Designing a minibinder against HypA

The target is the hydrogenase maturation nickel metallochaperone HypA, from an unclassified Candidatus Omnitrophota organism.

Target sequence: MHDIHILKNIFKYLQEQEDQACRKLKKVHFSISEFGNFNQEHFLEHYRHAVRATRFQGLEIAVKTIPFGPELEITGLEFAGQTSKEE

Starting binder sequence: GLNSKNSIEAEFEYGGGKYRLILRNPKKEIKEETLKKFDEIAKLGKELEKTKSRKKQRELFKKIYKLRREIEEEFEKENPDFYMIFVREPLQ

Here is the predicted structure of the unmutated complex.
Amino acid sequence: MHDIHILKNIFKYLQEQEDQACRKLKKVHFSISEFGNFNQEHFLEHYRHAVRATRFQGLEIAVKTIPFGPELEITGLEFAGQTSKEE
Amino acid sequence: GLNSKNSIEAEFEYGGGKYRLILRNPKKEIKEETLKKFDEIAKLGKELEKTKSRKKQRELFKKIYKLRREIEEEFEKENPDFYMIFVREPLQ
């Protein structure tokens, strides 16, 4: 399965979420399905290369592997100012 | 919000979670063929909810992934600003 498009989709979604919230993202949570052709190590390798050219360079991410589910999904967004220390 | 006017969704529940496949920023009229693919994804997702067999669940997810890729290929060439993403409810 060819997943180069998924990184593009991730960054466009994240950009829209920041613009809508008028706040910077602090952390994004992902999950990856074990049964797909796409694993955590492969995702992280491609993400690290792709993110350097985006506004999200330096954004913290967390990735969790799940037994079944969408090949890749966003499961959580944390914005700056959602914790008392990050303002 | 933004989600209601500039997007199309297929929604399904699986494993106690709610998943949405979102197409955003369609700069052109959505073809009937594409709408049928979203409807089929939603139908396959509902079938996932009823299915306990891991073998059948894998078959259903493979069909969902294929349909998503077909939609992505259609829109990527004609609407470079679109995106499609699976999203789950925000972290609790």

Every structure and outcome here is computed, and none is measured.

Design 1 makes p.Asp81Gly+p.Phe86Ile in the starting binder, the initial parent sequence. Loop residue Asp81 grazes target Lys12, while Phe86, on strand 3, rests on target Pro70 and Glu73 and pairs its backbone with target Ile74. This variant is predicted to bind much like the parent sequence and is not kept. Its pose is too uncertain to interpret.

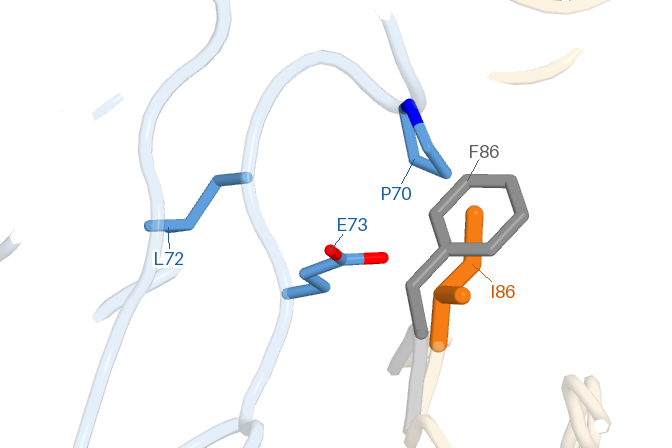
Position 86 with p.Phe86Ile, showing the old side chain in gray, the new one in orange, and target Pro70, Leu72 and Glu73 in blue. These views use one predicted model apiece and draw its polar contacts as dashes; the discussion ignores those that don't recur across predictions.

Design 2 is p.Leu2His+p.Tyr14Trp. Loop residue Leu2 touches target Glu16 and Gln20, and Tyr14, on strand 1, touches target Phe68. In the prediction, this mutant looks like a wash, and it is set aside. His2 makes no lasting contact, while the larger Trp14 reaches target Gly69 as well as Phe68. The changes may offset each other, or both may matter little.

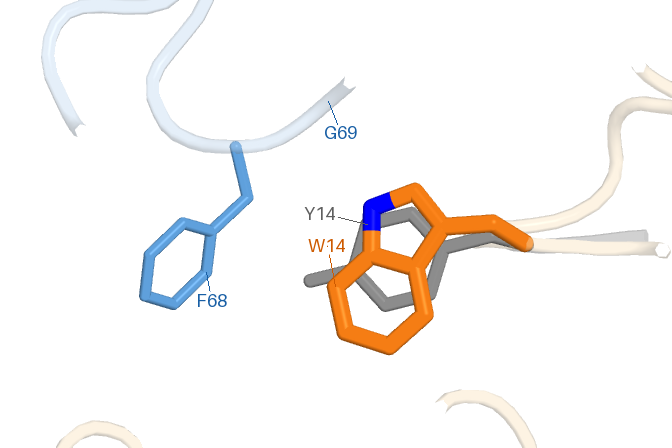
The p.Tyr14Trp mutation beside target Phe68 and Gly69.

Design 3 puts p.Ile85Glu+p.Val87Glu into strand 3. Ile85 sits against target Ile10, Tyr13 and Ile74, and Val87 against that same tyrosine. The variant is predicted to lose affinity and is dropped. No reliable pose emerges, but pressing carboxylates against a hydrophobic patch would plausibly strip them of water with little in return.

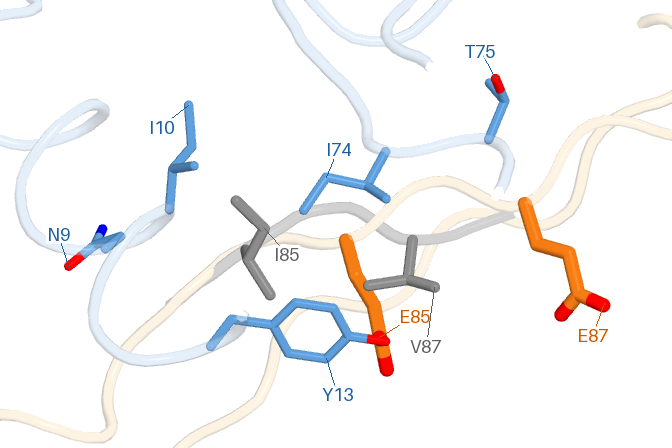
The p.Ile85Glu+p.Val87Glu variant overlaid on the parent sequence's pose, near target Ile10, Tyr13 and Ile74.

Design 4 is p.Arg58Lys+p.Phe86Trp. Arg58, on helix 2, lies against target Phe35, and Phe86 covers target Pro70 and Glu73. With both mutations, the binder is expected to outbind the parent sequence, and it takes over that role. Lys58 touches target Phe68 as well as Phe35, and Trp86 preserves the old contacts, including backbone pairing. Binder Phe61 leaves target Pro70, and binder Tyr65 loses its hydrogen bond to the target's Glu71 backbone. The lysine's extra packing or the broader indole ring could explain the gain.

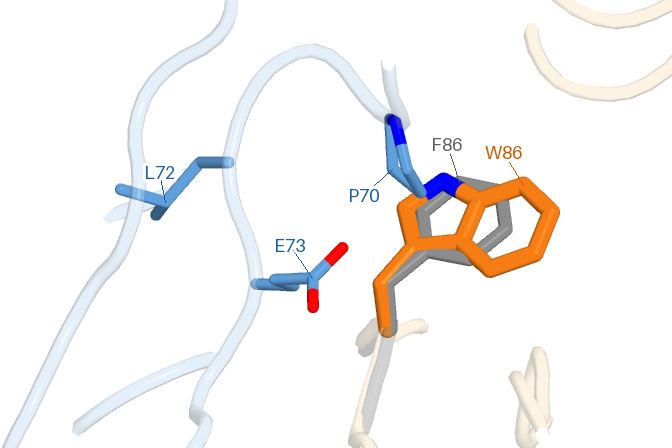
The p.Phe86Trp mutation with target Pro70, Leu72 and Glu73.

Design 5 is p.Tyr83Ser. On strand 3, Tyr83 lies along target helix residues Asn9, Lys12, Tyr13 and Glu16, hydrogen bonding to the glutamate. With serine in place, predicted binding falls, so the tyrosine stays. The complex cannot be modelled with confidence, but serine is probably too small to cover this stretch of helix.

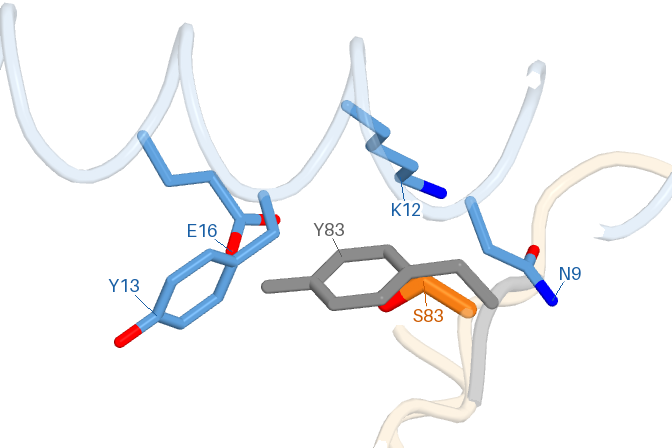
The p.Tyr83Ser mutation facing target Asn9, Lys12, Tyr13 and Glu16.

Design 6 is p.Lys62Trp+p.Leu91His. Lys62, on helix 2, touches target Phe35, whereas loop residue Leu91 has no regular partner. Incorporating the pair is expected to leave affinity about where it is, and neither mutation is retained. Neither new side chain settles on the target. Binder Phe61 regains target Pro70, while binder Tyr65 loses its contacts with target Phe35, Gly69 and Pro70. An aromatic ring placed near another does not necessarily stack on it.

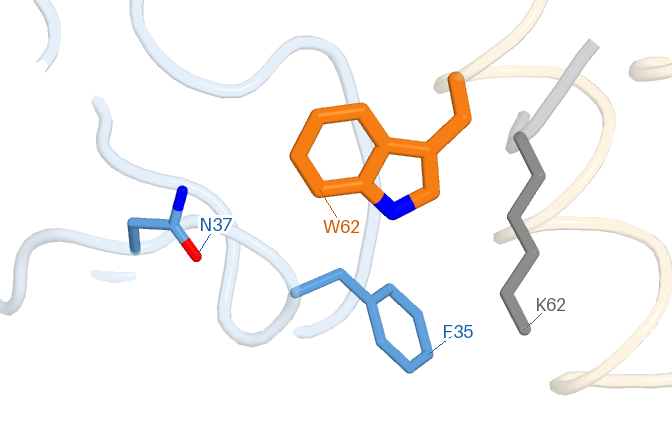
The p.Lys62Trp mutation near target Phe35 and Asn37.

Design 7 is p.Phe82Glu+p.Tyr83Met. Loop residue Phe82 only brushes target Asn9 and Lys12, beside Tyr83 and its broad contact with that helix. This binder is predicted to hold the target more loosely and is discarded. With no dependable pose, the cause stays open: either lost ring, or the added charge, could be responsible.

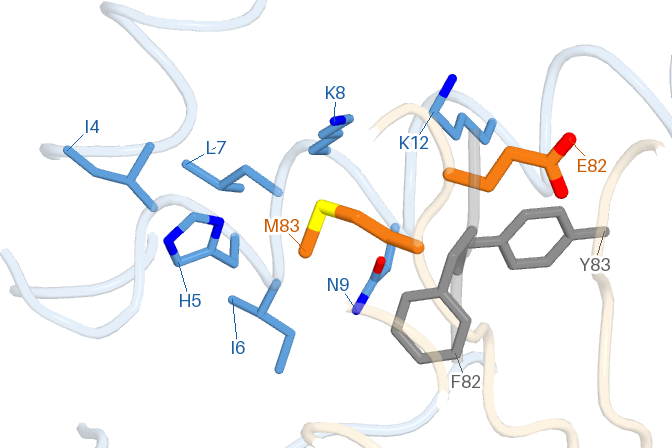
The p.Phe82Glu+p.Tyr83Met variant overlaid on the parent sequence's pose, near target His5, Lys8, Asn9 and Lys12.

Design 8 makes p.Val87Lys+p.Arg88Asp on strand 3. Val87 contacts target Tyr13. Arg88 lies on target Glu73 and Thr75, forms a salt bridge with that glutamate, and pairs its backbone with target Ile74. The mutant looks like a large step backward in the prediction and is rejected. Its pose is unresolved, but Asp88 would likely repel target Glu73, and Lys87 would bring charge to a hydrophobic contact.

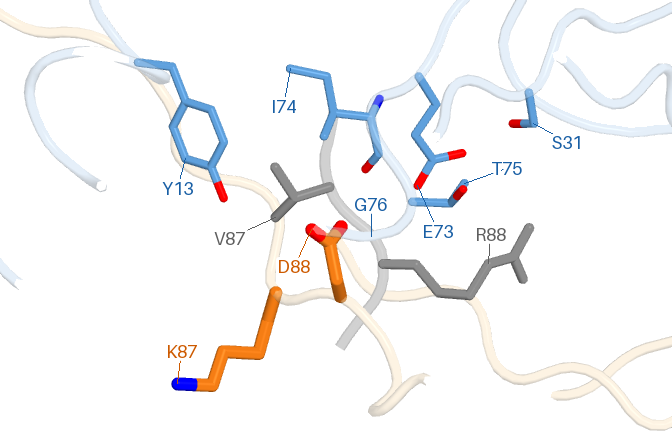
The p.Val87Lys+p.Arg88Asp mutations near target Tyr13, Glu73, Ile74 and Thr75.

Design 9 is p.Tyr83Leu, replacing the ring that spans target Asn9, Lys12, Tyr13 and Glu16. The variant roughly keeps its predicted affinity, and the parent sequence stands. Leu83 touches only target Asn9 and Lys12, while binder Tyr65 gains a hydrogen bond to target Ser33. Set beside the serine result, this suggests that hydrophobic bulk at position 83 matters more than the hydrogen bond to target Glu16.

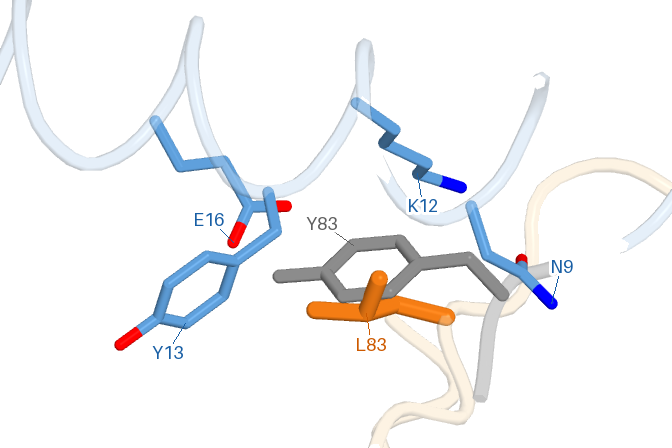
The p.Tyr83Leu mutation facing target Asn9, Lys12, Tyr13 and Glu16.

Design 10 is p.Phe82Tyr, adding a hydroxyl to the loop residue that skims target Asn9 and Lys12. With it included, the binder is expected to outperform the parent sequence, and the mutation is carried forward. Tyr82 touches those residues just as lightly. Elsewhere, binder Phe61 picks up target Pro70 and binder Glu76 forms a salt bridge with target Lys8, while binder Glu72 loses its hydrogen bond to target Asn9. The local contacts do not explain the gain, which may be indirect.

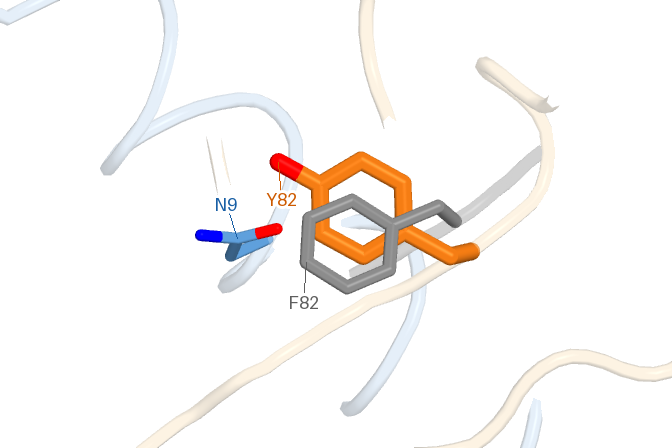
The p.Phe82Tyr mutation beside target Asn9.

Design 11 is p.Ile8Ala+p.Tyr19His. Ile8, on strand 1, has no consistent target contact, and Tyr19, on strand 2, rests on target Pro70 and Glu73. With these in place, predicted binding rises sharply, giving a new parent sequence. Ala8 stays off the interface, while His19 keeps the packing and adds a hydrogen bond to target Glu73. Binder Tyr65 gains a hydrogen bond to target Ser33 and contact with target Gly36, while binder Gln57 and Phe61 leave target Phe68 and Pro70, respectively. The shorter histidine may place its donor better for the carboxylate, though an indirect contribution from Ala8 cannot be excluded.

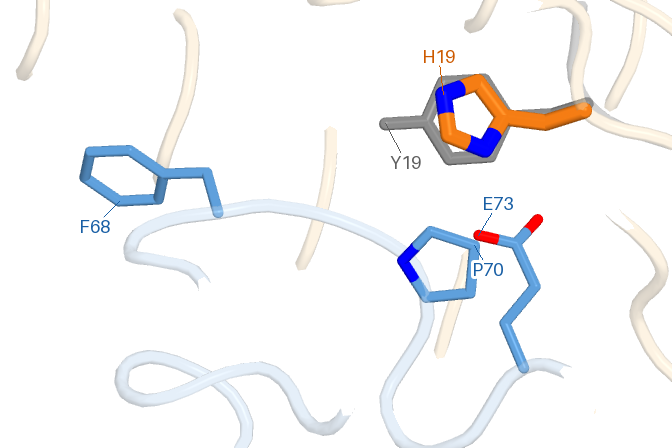
The p.Tyr19His mutation with target Phe68, Pro70 and Glu73.

Design 12 makes p.Phe75Leu+p.Glu76Val on helix 2. Phe75 has no stable target partner. Glu76 touches and hydrogen bonds to target His5 and forms a salt bridge with target Lys8. Incorporating the pair is predicted to boost affinity, and both mutations join the parent sequence. Leu75 remains out of contact, Val76 simply leans on target His5, and binder Glu72 now does too. The lost polar bonds may have been worth little in competition with water, or Leu75 may help the binder's own packing.

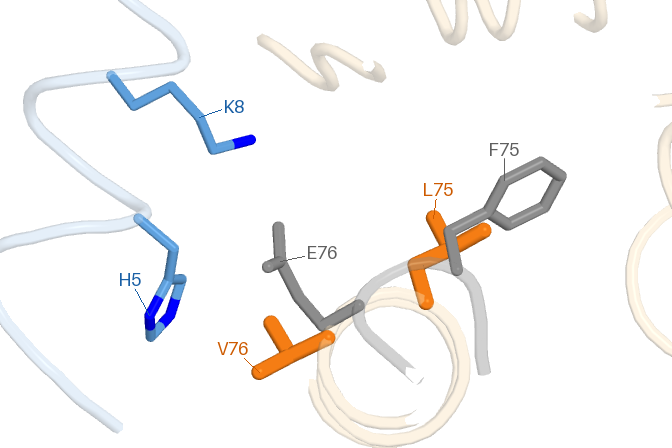
The p.Phe75Leu+p.Glu76Val mutations near target His5 and Lys8.

Design 13 is p.Tyr65Arg+p.Tyr83Leu. Tyr65, on helix 2, contacts target Phe35, Gly36, Pro70 and Glu71, and hydrogen bonds to target Ser33 and the Gly69 backbone. Tyr83 lies along the target helix. This binder is predicted to bind more weakly and is not kept. Arg65 retains only target Phe35 and Glu71, forming a salt bridge with the latter as binder Arg68 loses its own. Leu83 again covers only target Asn9 and Lys12, and binder Asp81 gains a backbone hydrogen bond with that lysine. Since Leu83 alone was about neutral in an earlier parent sequence, losing Tyr65's packing and hydrogen bonds is the likelier cause.

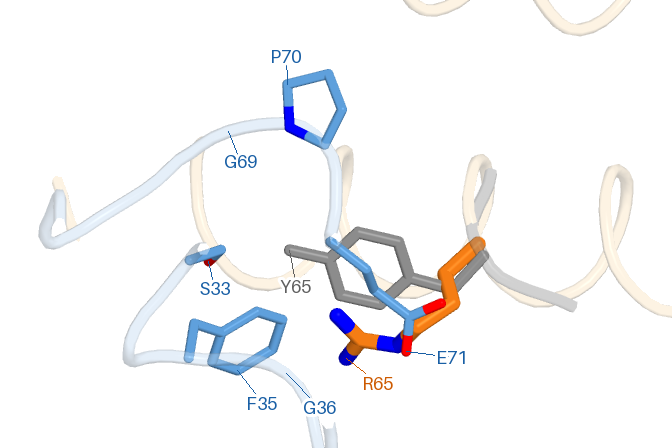
The p.Tyr65Arg mutation among target Ser33, Phe35, Gly36, Gly69, Pro70 and Glu71.

Design 14 is p.His19Phe+p.Arg54Gln. His19 touches target Pro70 and hydrogen bonds to target Glu73, while Arg54, on helix 2, lies on target Phe68. The mutant looks like a step backward in predicted binding and is dropped. Both new residues keep their packing partners, but Phe19 cannot donate the hydrogen bond. Binder Ile22 gains contact with target Tyr13, and binder Arg88 forms a salt bridge with target Glu73. The result fits a useful role for His19's hydrogen bond, although Gln54 may share the cost.

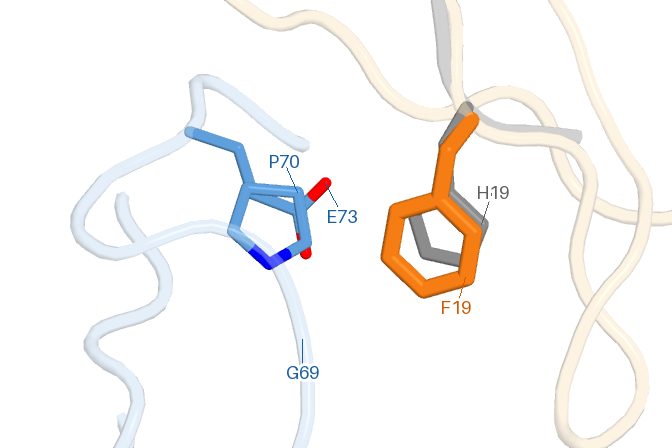
The p.His19Phe mutation with target Gly69, Pro70 and Glu73.

Design 15 is p.Phe61Met, at a helix 2 position that touches target Phe35, Phe68 and Gly69. The variant is expected to keep about the same affinity, so Phe61 stays. Met61 holds those contacts and adds target Pro70, while binder Gln57 replaces binder Arg54 and Lys58 against target Phe68. A flexible hydrophobic chain apparently fills this space about as well as a ring.

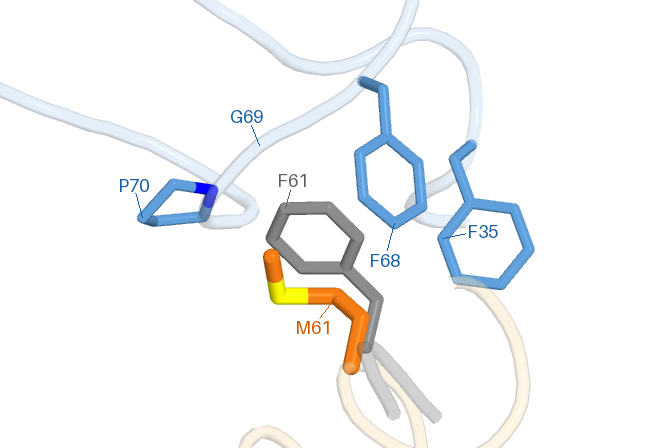
The p.Phe61Met mutation among target Phe35, Phe68, Gly69 and Pro70.

Design 16 is p.Ser4Glu, in a loop position with no persistent target contact. With it included, the binder is predicted to track the parent sequence closely, and it is not adopted. Glu4 also stays clear of the target, probably leaving its charge in water. Binder Tyr82 gains a hydrogen bond to target Lys8 without evident benefit.

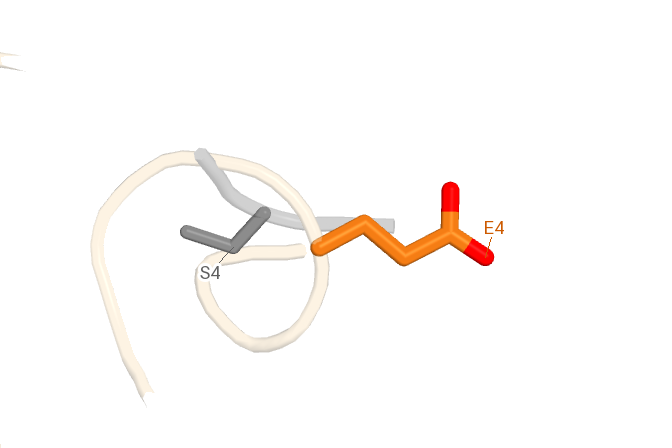
The p.Ser4Glu mutation, with no target residue close enough to draw.

Design 17 is p.Val76Ala, trimming the helix 2 residue that leans on target His5. With alanine in place, predicted binding stays about level, and valine is retained. Ala76 hardly reaches the histidine, which suggests that this packing contributes little.

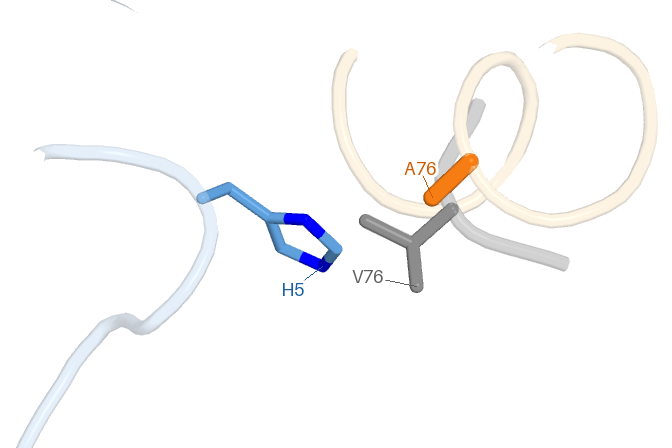
The p.Val76Ala mutation beside target His5.

The best binder overall is design 12, which carries p.Ile8Ala+p.Tyr19His+p.Arg58Lys+p.Phe75Leu+p.Glu76Val+p.Phe82Tyr+p.Phe86Trp. It is predicted to bind far better than the starting binder, with a confidently modelled interface.

Final binder sequence: GLNSKNSAEAEFEYGGGKHRLILRNPKKEIKEETLKKFDEIAKLGKELEKTKSRKKQKELFKKIYKLRREIEEELVKENPDYYMIWVREPLQ

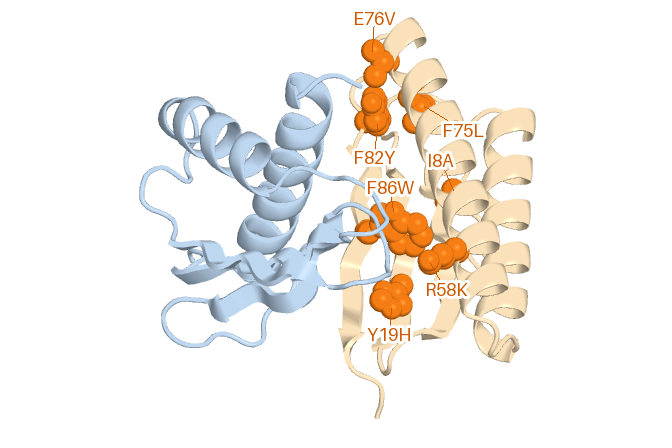
The whole final complex, with the target in pale blue, the binder in pale orange, and side chains that differ from the start as orange spheres.

For this target, the predictions favor a binder strand that pairs with the backbone at target Ile74 and presents hydrophobic side chains to the neighboring helix. Binder Ile85 and Val87 cover the patch around target Ile10 and Tyr13, and position 83 needs bulk, with tyrosine or leucine serving. Tyrosine is preferred to phenylalanine at binder position 82, for unclear reasons. Around target Pro70 and Glu73, the favored combination is Trp86, Arg88 and a ring that can donate a hydrogen bond, His19, although none of these was tested alone.

On binder helix 2, the predictions favor Tyr65, which both packs and hydrogen bonds between the target's Phe35 and Pro70 loops. Phenylalanine or methionine suits position 61, and Lys58 adds packing against target Phe35 and Phe68. Binder positions 4 and 76 look more forgiving. The changes to avoid are charged pairs at binder positions 85 and 87, an acid facing target Glu73 alongside a lysine at 87, serine at 83, glutamate at 82 together with methionine at 83, and probably any trade of Tyr65's broad contact for a salt bridge.